Interviewer: The binder covers a surface of the bacterial toxin CcdB made of short helices, strands and loops, with hydrophobic side chains lying among charged ones.

The target sequence is: MGQFDVHANPGRLTREAMPFLLDVQSNFFRSQPRRLVVPLIRKTLLRTTDPAIHKVFEIEGVAVLLNPLDMTTVPVDRLGRSVGSLAHRADDIIAAIDWVISRAFD

The starting design, a minibinder of 85 residues, is: SPRTPEEREWDLSGFGSLSRLAKRLARRIKEDPSLAEDPDIQASLREIRSHKEKLIEANPDLKERLASVQEAFREVGLLHYFEFN

Predicted structure:
Amino acid sequence: MGQFDVHANPGRLTREAMPFLLDVQSNFFRSQPRRLVVPLIRKTLLRTTDPAIHKVFEIEGVAVLLNPLDMTTVPVDRLGRSVGSLAHRADDIIAAIDWVISRAFD
Amino acid sequence: SPRTPEEREWDLSGFGSLSRLAKRLARRIKEDPSLAEDPDIQASLREIRSHKEKLIEANPDLKERLASVQEAFREVGLLHYFEFN
């Protein structure tokens, strides 16, 4: 279980809108009791996207958007089941996170 | 049965995320008012409203957390999307 693993959202009432959580935490911090995650939301919730931020993925047949402004931490024992990995998209994910962080100096 | 503290934590987090998505759409409409008539934007607003409504049904006190989204939509003349009974 590590960076860029995709987890099902364990929240039953929010799962339809936000089906997955993406683990973005560096493997350097793998032993920490919490994981840094970014919600993956259904693409239909936001039709006008900024491609620098809202990277698109397809997971289990669902089109989802990375929503890095909702980044949060979750205790490891409260993460949902692992459904796969987005490690093959690591550069896109990191670029979106960096863009959000680096724009603080406008 | 009542919501557990863990279930409520997820409900609160998701409600906040939905509010931020809605406010993002309000900002886009403020910048380009023609988007208020875009069927895809209207569908997204209805979808966000529907998810927030379910969360309010399960957590009635969330009706107290609508001020910022309502203000944003009042500014663009679309308050009706986020009025709940």
């Amino acid at each position: 279980m590590g960076q860029f693993d995709v987890h099902a959202n364990p929240g039953r009432l929010t799962r339809e809108a936000m089906p997955f959580l993406l683990d973005v935490q560096s493997n350097f911090f793998r032993s920490q009791p919490r994981r840094l995650v970014v919600p993956l939301i259904r693409k239909t919730l936001l039709r006008t996207t900024d491609p620098a931020i809202h990277k698109v993925f397809e997971i289990e047949g669902v089109a989802v958007l990375l929503n890095p402004l909702d980044m949060t931490t979750v205790p490891v024992d409260r993460l949902g089941r692992s459904v796969g990995s987005l490690a093959h998209r690591a550069d896109d994910i990191i670029a979106a996170i960096d863009w959000v962080i680096s724009r603080a100096f406008d | 049965s009542p919501r557990t503290p863990e279930e409520r934590e997820w409900d609160l987090s998701g409600f906040g995320s939905l509010s931020r998505l809605a406010k993002r759409l309000a900002r886009r409409i403020k910048e380009d008012p023609s988007l208020a008539e875009d069927p895809d934007i209207q569908a997204s607003l209805r979808e966000i409203r529907s998810h927030k409504e379910k969360l309010i049904e399960a957590n009635p006190d969330l009706k107290e957390r609508l001020a910022s989204v309502q203000e944003a939509f009042r500014e663009v003349g679309l308050l009706h999307y986020f009025e709940f009974n």

How does it sit there?

Designer: Mainly through its first and third helices. Every structure and binding effect here is a computational prediction, with no experimental measurement behind it.

Interviewer: Does H51D give the binder better affinity than the starting design has?

Designer: No, far poorer predicted affinity. H51, in the third helix, rests against target E16 and A17. Aspartate leaves no reliable pose, perhaps because it is shorter and brings a negative charge near that glutamate.

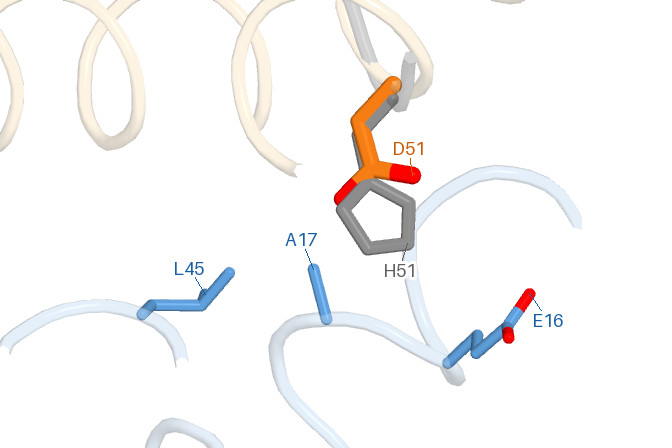
H51D overlaid on the earlier pose near target E16, A17 and L45, with the old side chain gray, the new one orange and target residues blue. The close-ups each come from a single predicted structure, whose polar contacts are dashed; some don't hold up in repeat predictions, and the text doesn't count them.

Interviewer: Is binding better after E47Q, in the third helix, or not?

Designer: It's predicted to be worse. Binder E47 hydrogen-bonds to target T44 and lies against target L45. Glutamine keeps only the L45 contact, and binder S44 also loses its bond to the T44 backbone. Contacts gained elsewhere apparently don't compensate.

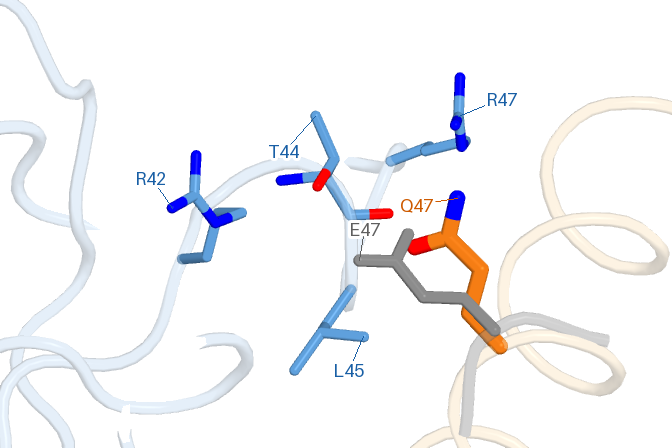
E47Q with target R42, T44, L45 and R47.

Interviewer: Good or bad for binding: R20Y, in the first helix?

Designer: Very bad, the prediction says. Binder R20 forms a salt bridge with target D70. Tyrosine instead hydrogen-bonds to target H54 and touches N67 and L69, which seems a poor exchange for the charge pair.

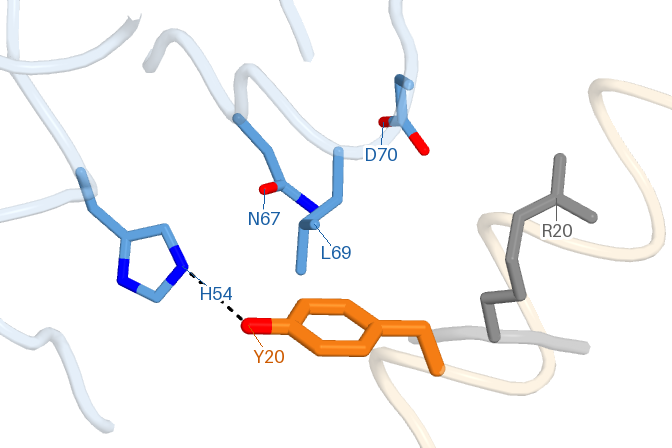
R20Y with target H54, N67, L69 and D70.

Interviewer: Is W10R harmful or helpful to the complex?

Designer: Very harmful, as modelled. W10, in the first helix, spreads its rings over the target's P10, G11, L21 and V74. With arginine, the binder can't be placed with confidence. This largely nonpolar patch probably suits a broad aromatic face better than a flexible, charged chain.

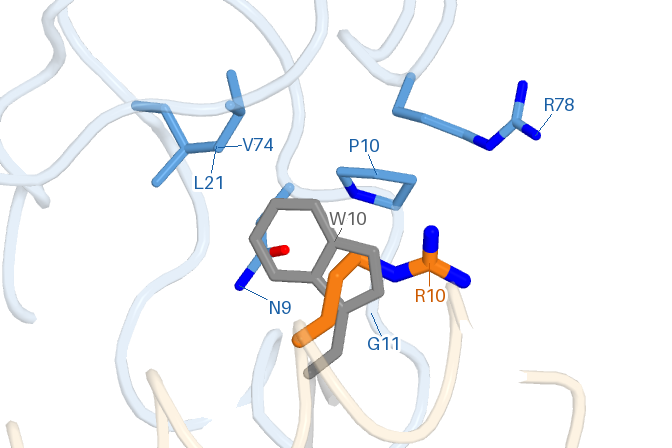
W10R with target N9, P10, G11, L21, V74 and R78.

Interviewer: Predict the consequence of S44I for target engagement.

Designer: Probably much weaker engagement. This third-helix serine sits against target L45 and hydrogen-bonds to target R47 and the backbone of T44. Isoleucine yields no dependable complex. It adds bulk and removes the hydroxyl, and either could matter.

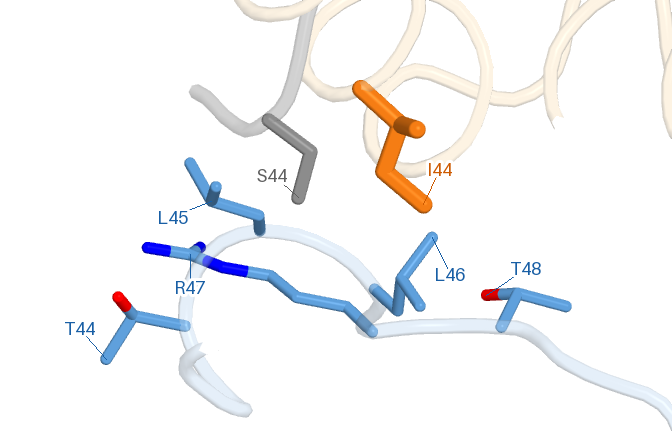
S44I with target T44, L45, L46, R47 and T48.

Interviewer: Will S17Y, in the first helix, let the binder engage more strongly?

Designer: No, less strongly in the prediction. The serine touches target M18 and hydrogen-bonds to target D70. Tyrosine keeps a bond to D70 and reaches target I41, but leaves M18. Binder R20 also loses its salt bridge with D70 to binder R24, so the large ring may be disturbing its neighbours.

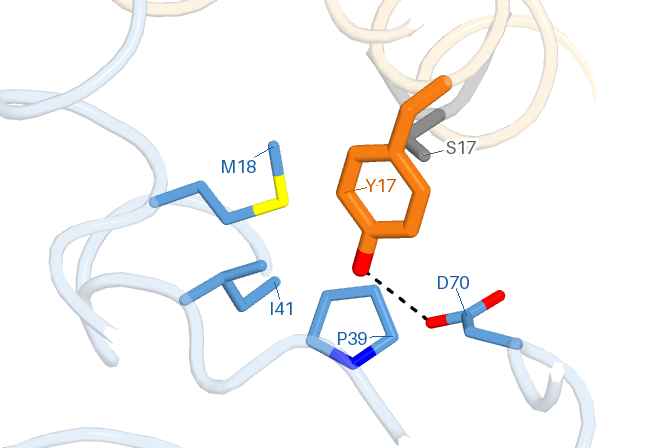
S17Y with target M18, P39, I41 and D70.

Interviewer: Does L55E improve affinity over the current lead, still the starting design?

Designer: No, computed affinity is far poorer. L55, in the third helix, nestles against target L13 and T14. Glutamate gives no trustworthy pose, plausibly because it replaces a nonpolar contact with a negative charge close to target E16.

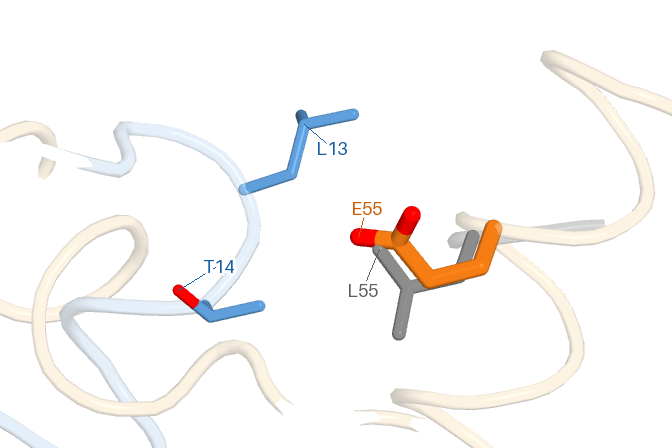
L55E overlaid on the earlier pose, with target L13 and T14.

Interviewer: Is binding better after A58G?

Designer: Not better; predicted binding is about unchanged. The third-helix alanine only grazes target L13, as does glycine, so the methyl group seems to contribute little. The current lead stays.

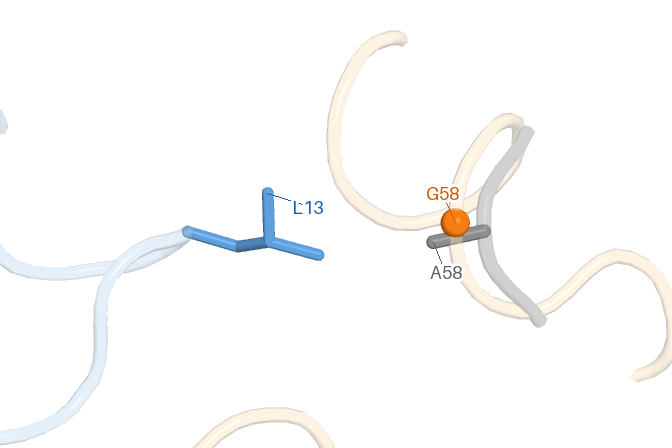
A58G with target L13.

Interviewer: Is H51W good or bad for binding?

Designer: It's predicted to be very bad. Histidine's contacts with target E16 and A17 give way to an uncertain pose. Tryptophan may be too large, and since aspartate also fares badly, the site seems particular about both shape and chemistry.

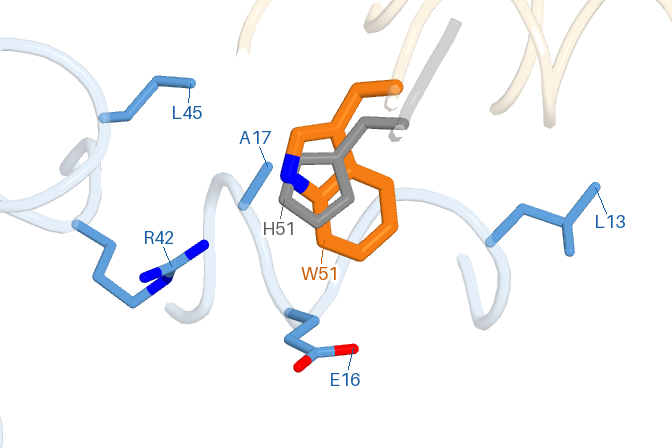
H51W with target L13, E16, A17, R42 and L45.

Interviewer: Would S44A harm or help the complex?

Designer: It's expected to do great harm. No convincing pose emerges, even with so small a side chain, so bulk alone can't explain this position. Alanine and isoleucine both lack serine's hydroxyl, which points to hydrogen bonding with the target's T44 to R47 stretch as the requirement.

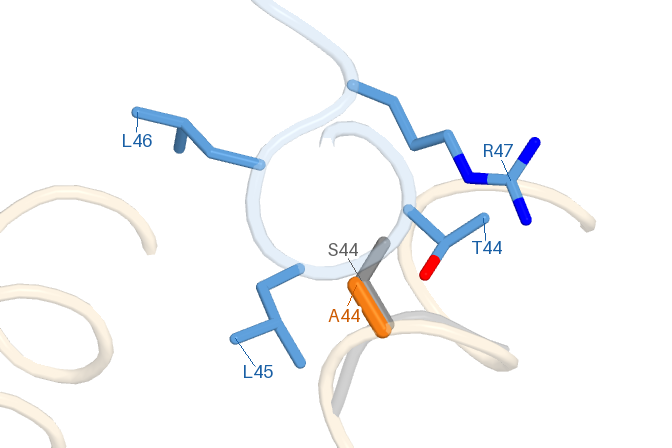
S44A overlaid on the earlier pose, with target T44, L45, L46 and R47.

Interviewer: What would S17I do to target engagement?

Designer: Probably strengthen it, and this variant becomes the current lead. Isoleucine gives up serine's hydrogen bond to target D70 but still touches D70 and M18, and adds target P39 and I41. A compact hydrophobic side chain seems to fill this space without the rearrangement seen with tyrosine.

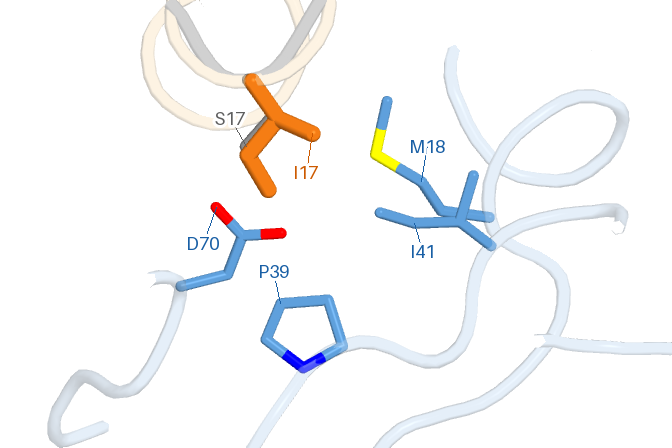
S17I with target M18, P39, I41 and D70.

Interviewer: Will D40N, in the third helix, make the binder engage more strongly?

Designer: No, about as strongly, by prediction. Both residues lie against target R47, though a hydrogen bond from the binder's backbone disappears. The negative charge looks dispensable here, and the change isn't kept.

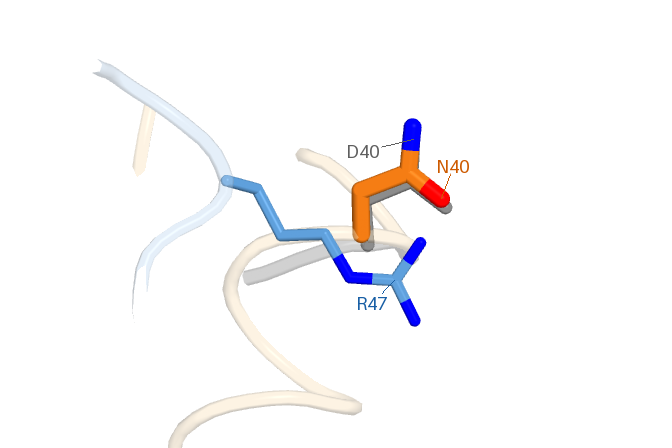
D40N with target R47.

Interviewer: Does binder L21A give better affinity than the current lead has?

Designer: No, about equal predicted affinity. This first-helix leucine contacts target I41, L45 and L46, whereas alanine merely brushes the two leucines. The contacts don't explain why that costs so little. The lead keeps its leucine.

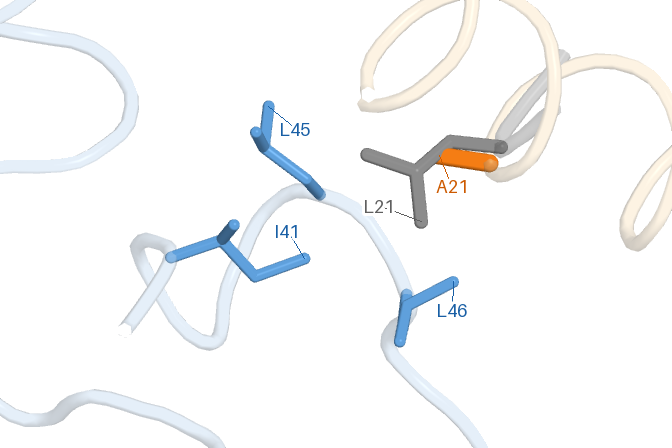
Binder L21A with target I41, L45 and L46.

Interviewer: After R24F, in the first helix, is binding better or not?

Designer: Better, yes, as computed, and the change joins S17I in the current lead. Arginine here leans on target L46 without forming a salt bridge. Phenylalanine touches both L46 and target H54, and binder L25 regains contact with L46. A ring probably suits that leucine and histidine better than an unpaired charge does.

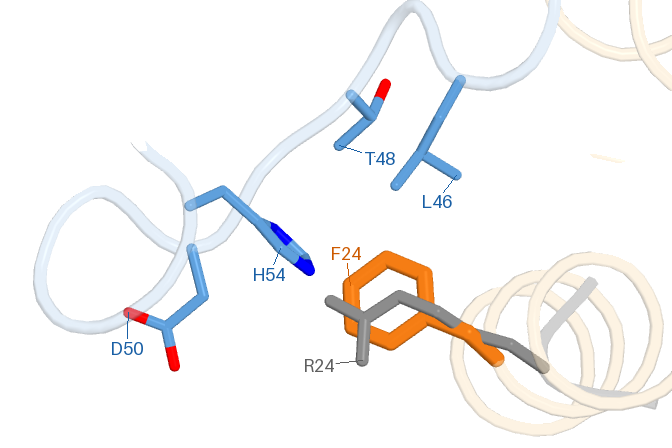
R24F with target L46, T48, D50 and H54.

Interviewer: Good or bad for binding: E6L, in the first helix?

Designer: Neither, according to the prediction. Leucine lies along target R78 as the glutamate does, and binder E9 switches its salt bridge from R78 to target R34. This spot seems tolerant, and the change isn't carried forward.

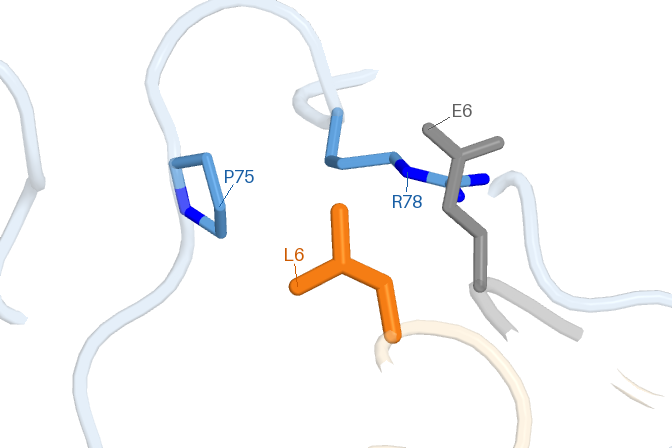
E6L with target P75 and R78.

Interviewer: Is G14L harmful or helpful?

Designer: Helpful in the model, so the current lead takes it on. The first-helix glycine hardly reaches target T14 and M18, while leucine packs against both and against target A17. Nearby, binder I17 and L18 leave M18, and W10 picks it up. Leucine likely fills a gap, and it also favors a helix more than glycine does.

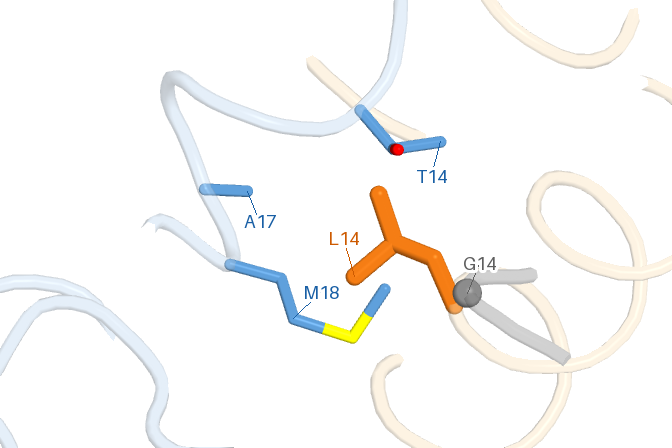
G14L with target T14, A17 and M18.

Interviewer: What do you predict for engagement with L55K?

Designer: Probably no real change, so the lead stands. Leucine's packing against target L13 is replaced by a hydrogen bond from lysine to that residue's backbone. The position evidently accepts some polarity. Glutamate's negative charge may be what sets it apart, although that variant comes from a different lead.

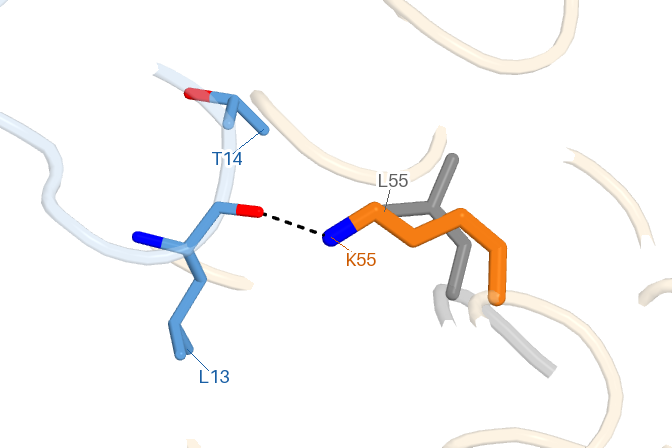
L55K with target L13 and T14.

Interviewer: Will E47Y let the binder engage the target more strongly?

Designer: No, it's expected to engage far less strongly. In this lead, binder E47 hydrogen-bonds to target T44, touches T44 and L45, and forms a salt bridge with target R47. Tyrosine retains only the packing on T44. As with glutamine, binder S44 loses its bond to the T44 backbone, suggesting that glutamate supports a shared polar network.

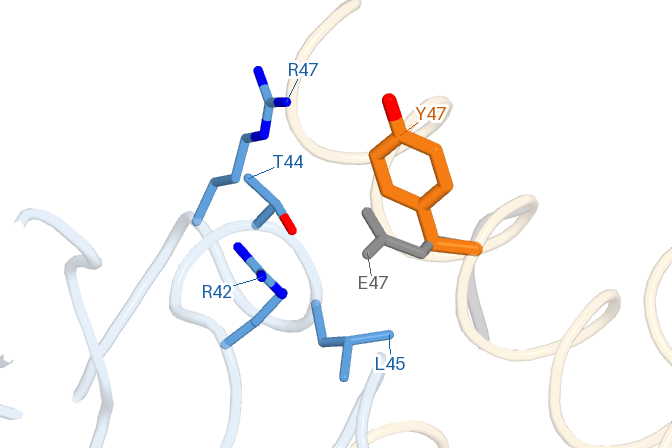
E47Y with target R42, T44, L45 and R47.

Interviewer: Which design comes out best overall?

Designer: The one carrying S17I, R24F and G14L. It is predicted to bind far better than the start, and its modelled interface is confident.

Its sequence is: SPRTPEEREWDLSLFGILSRLAKFLARRIKEDPSLAEDPDIQASLREIRSHKEKLIEANPDLKERLASVQEAFREVGLLHYFEFN

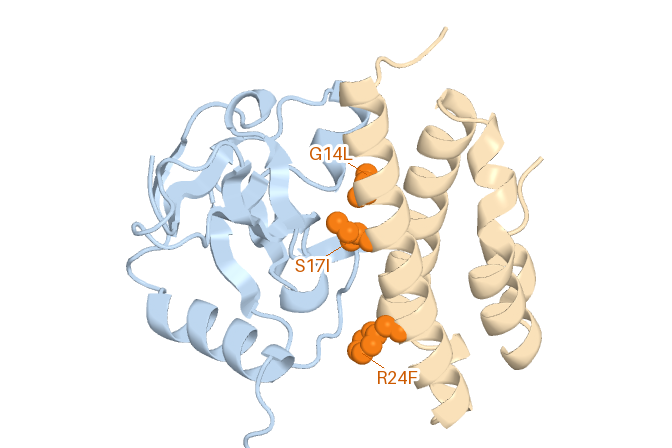
The whole final complex, with the target pale blue, the binder pale orange and side chains that differ from the start as orange spheres.

Interviewer: So what does this target want from a binder?

Designer: The predictions favor hydrophobic packing along the binder's first helix. That means W10 over target P10, L21 and V74, leucine at 14 against target T14, A17 and M18, isoleucine at 17 beside target P39 and I41, and phenylalanine at 24 against target L46 and H54.

They also favor keeping specific polar partners: binder R20 for target D70, and binder S44 and E47 for the target's T44 to R47 stretch. Histidine is preferred at binder position 51, against target E16 and A17, while 55 takes leucine or lysine beside target L13. Binder positions 6, 21, 40 and 58 tolerate the changes tried, without predicted gain.

They argue against acidic side chains at binder positions 51 and 55, arginine at 10, and losing the hydroxyl at 44 or the carboxylate at 47. They also disfavor the large rings tried at 17, 20, 47 and 51. Added hydrophobic bulk seems to pay where it fills a gap or replaces an unpaired charge, provided the neighbouring polar network survives.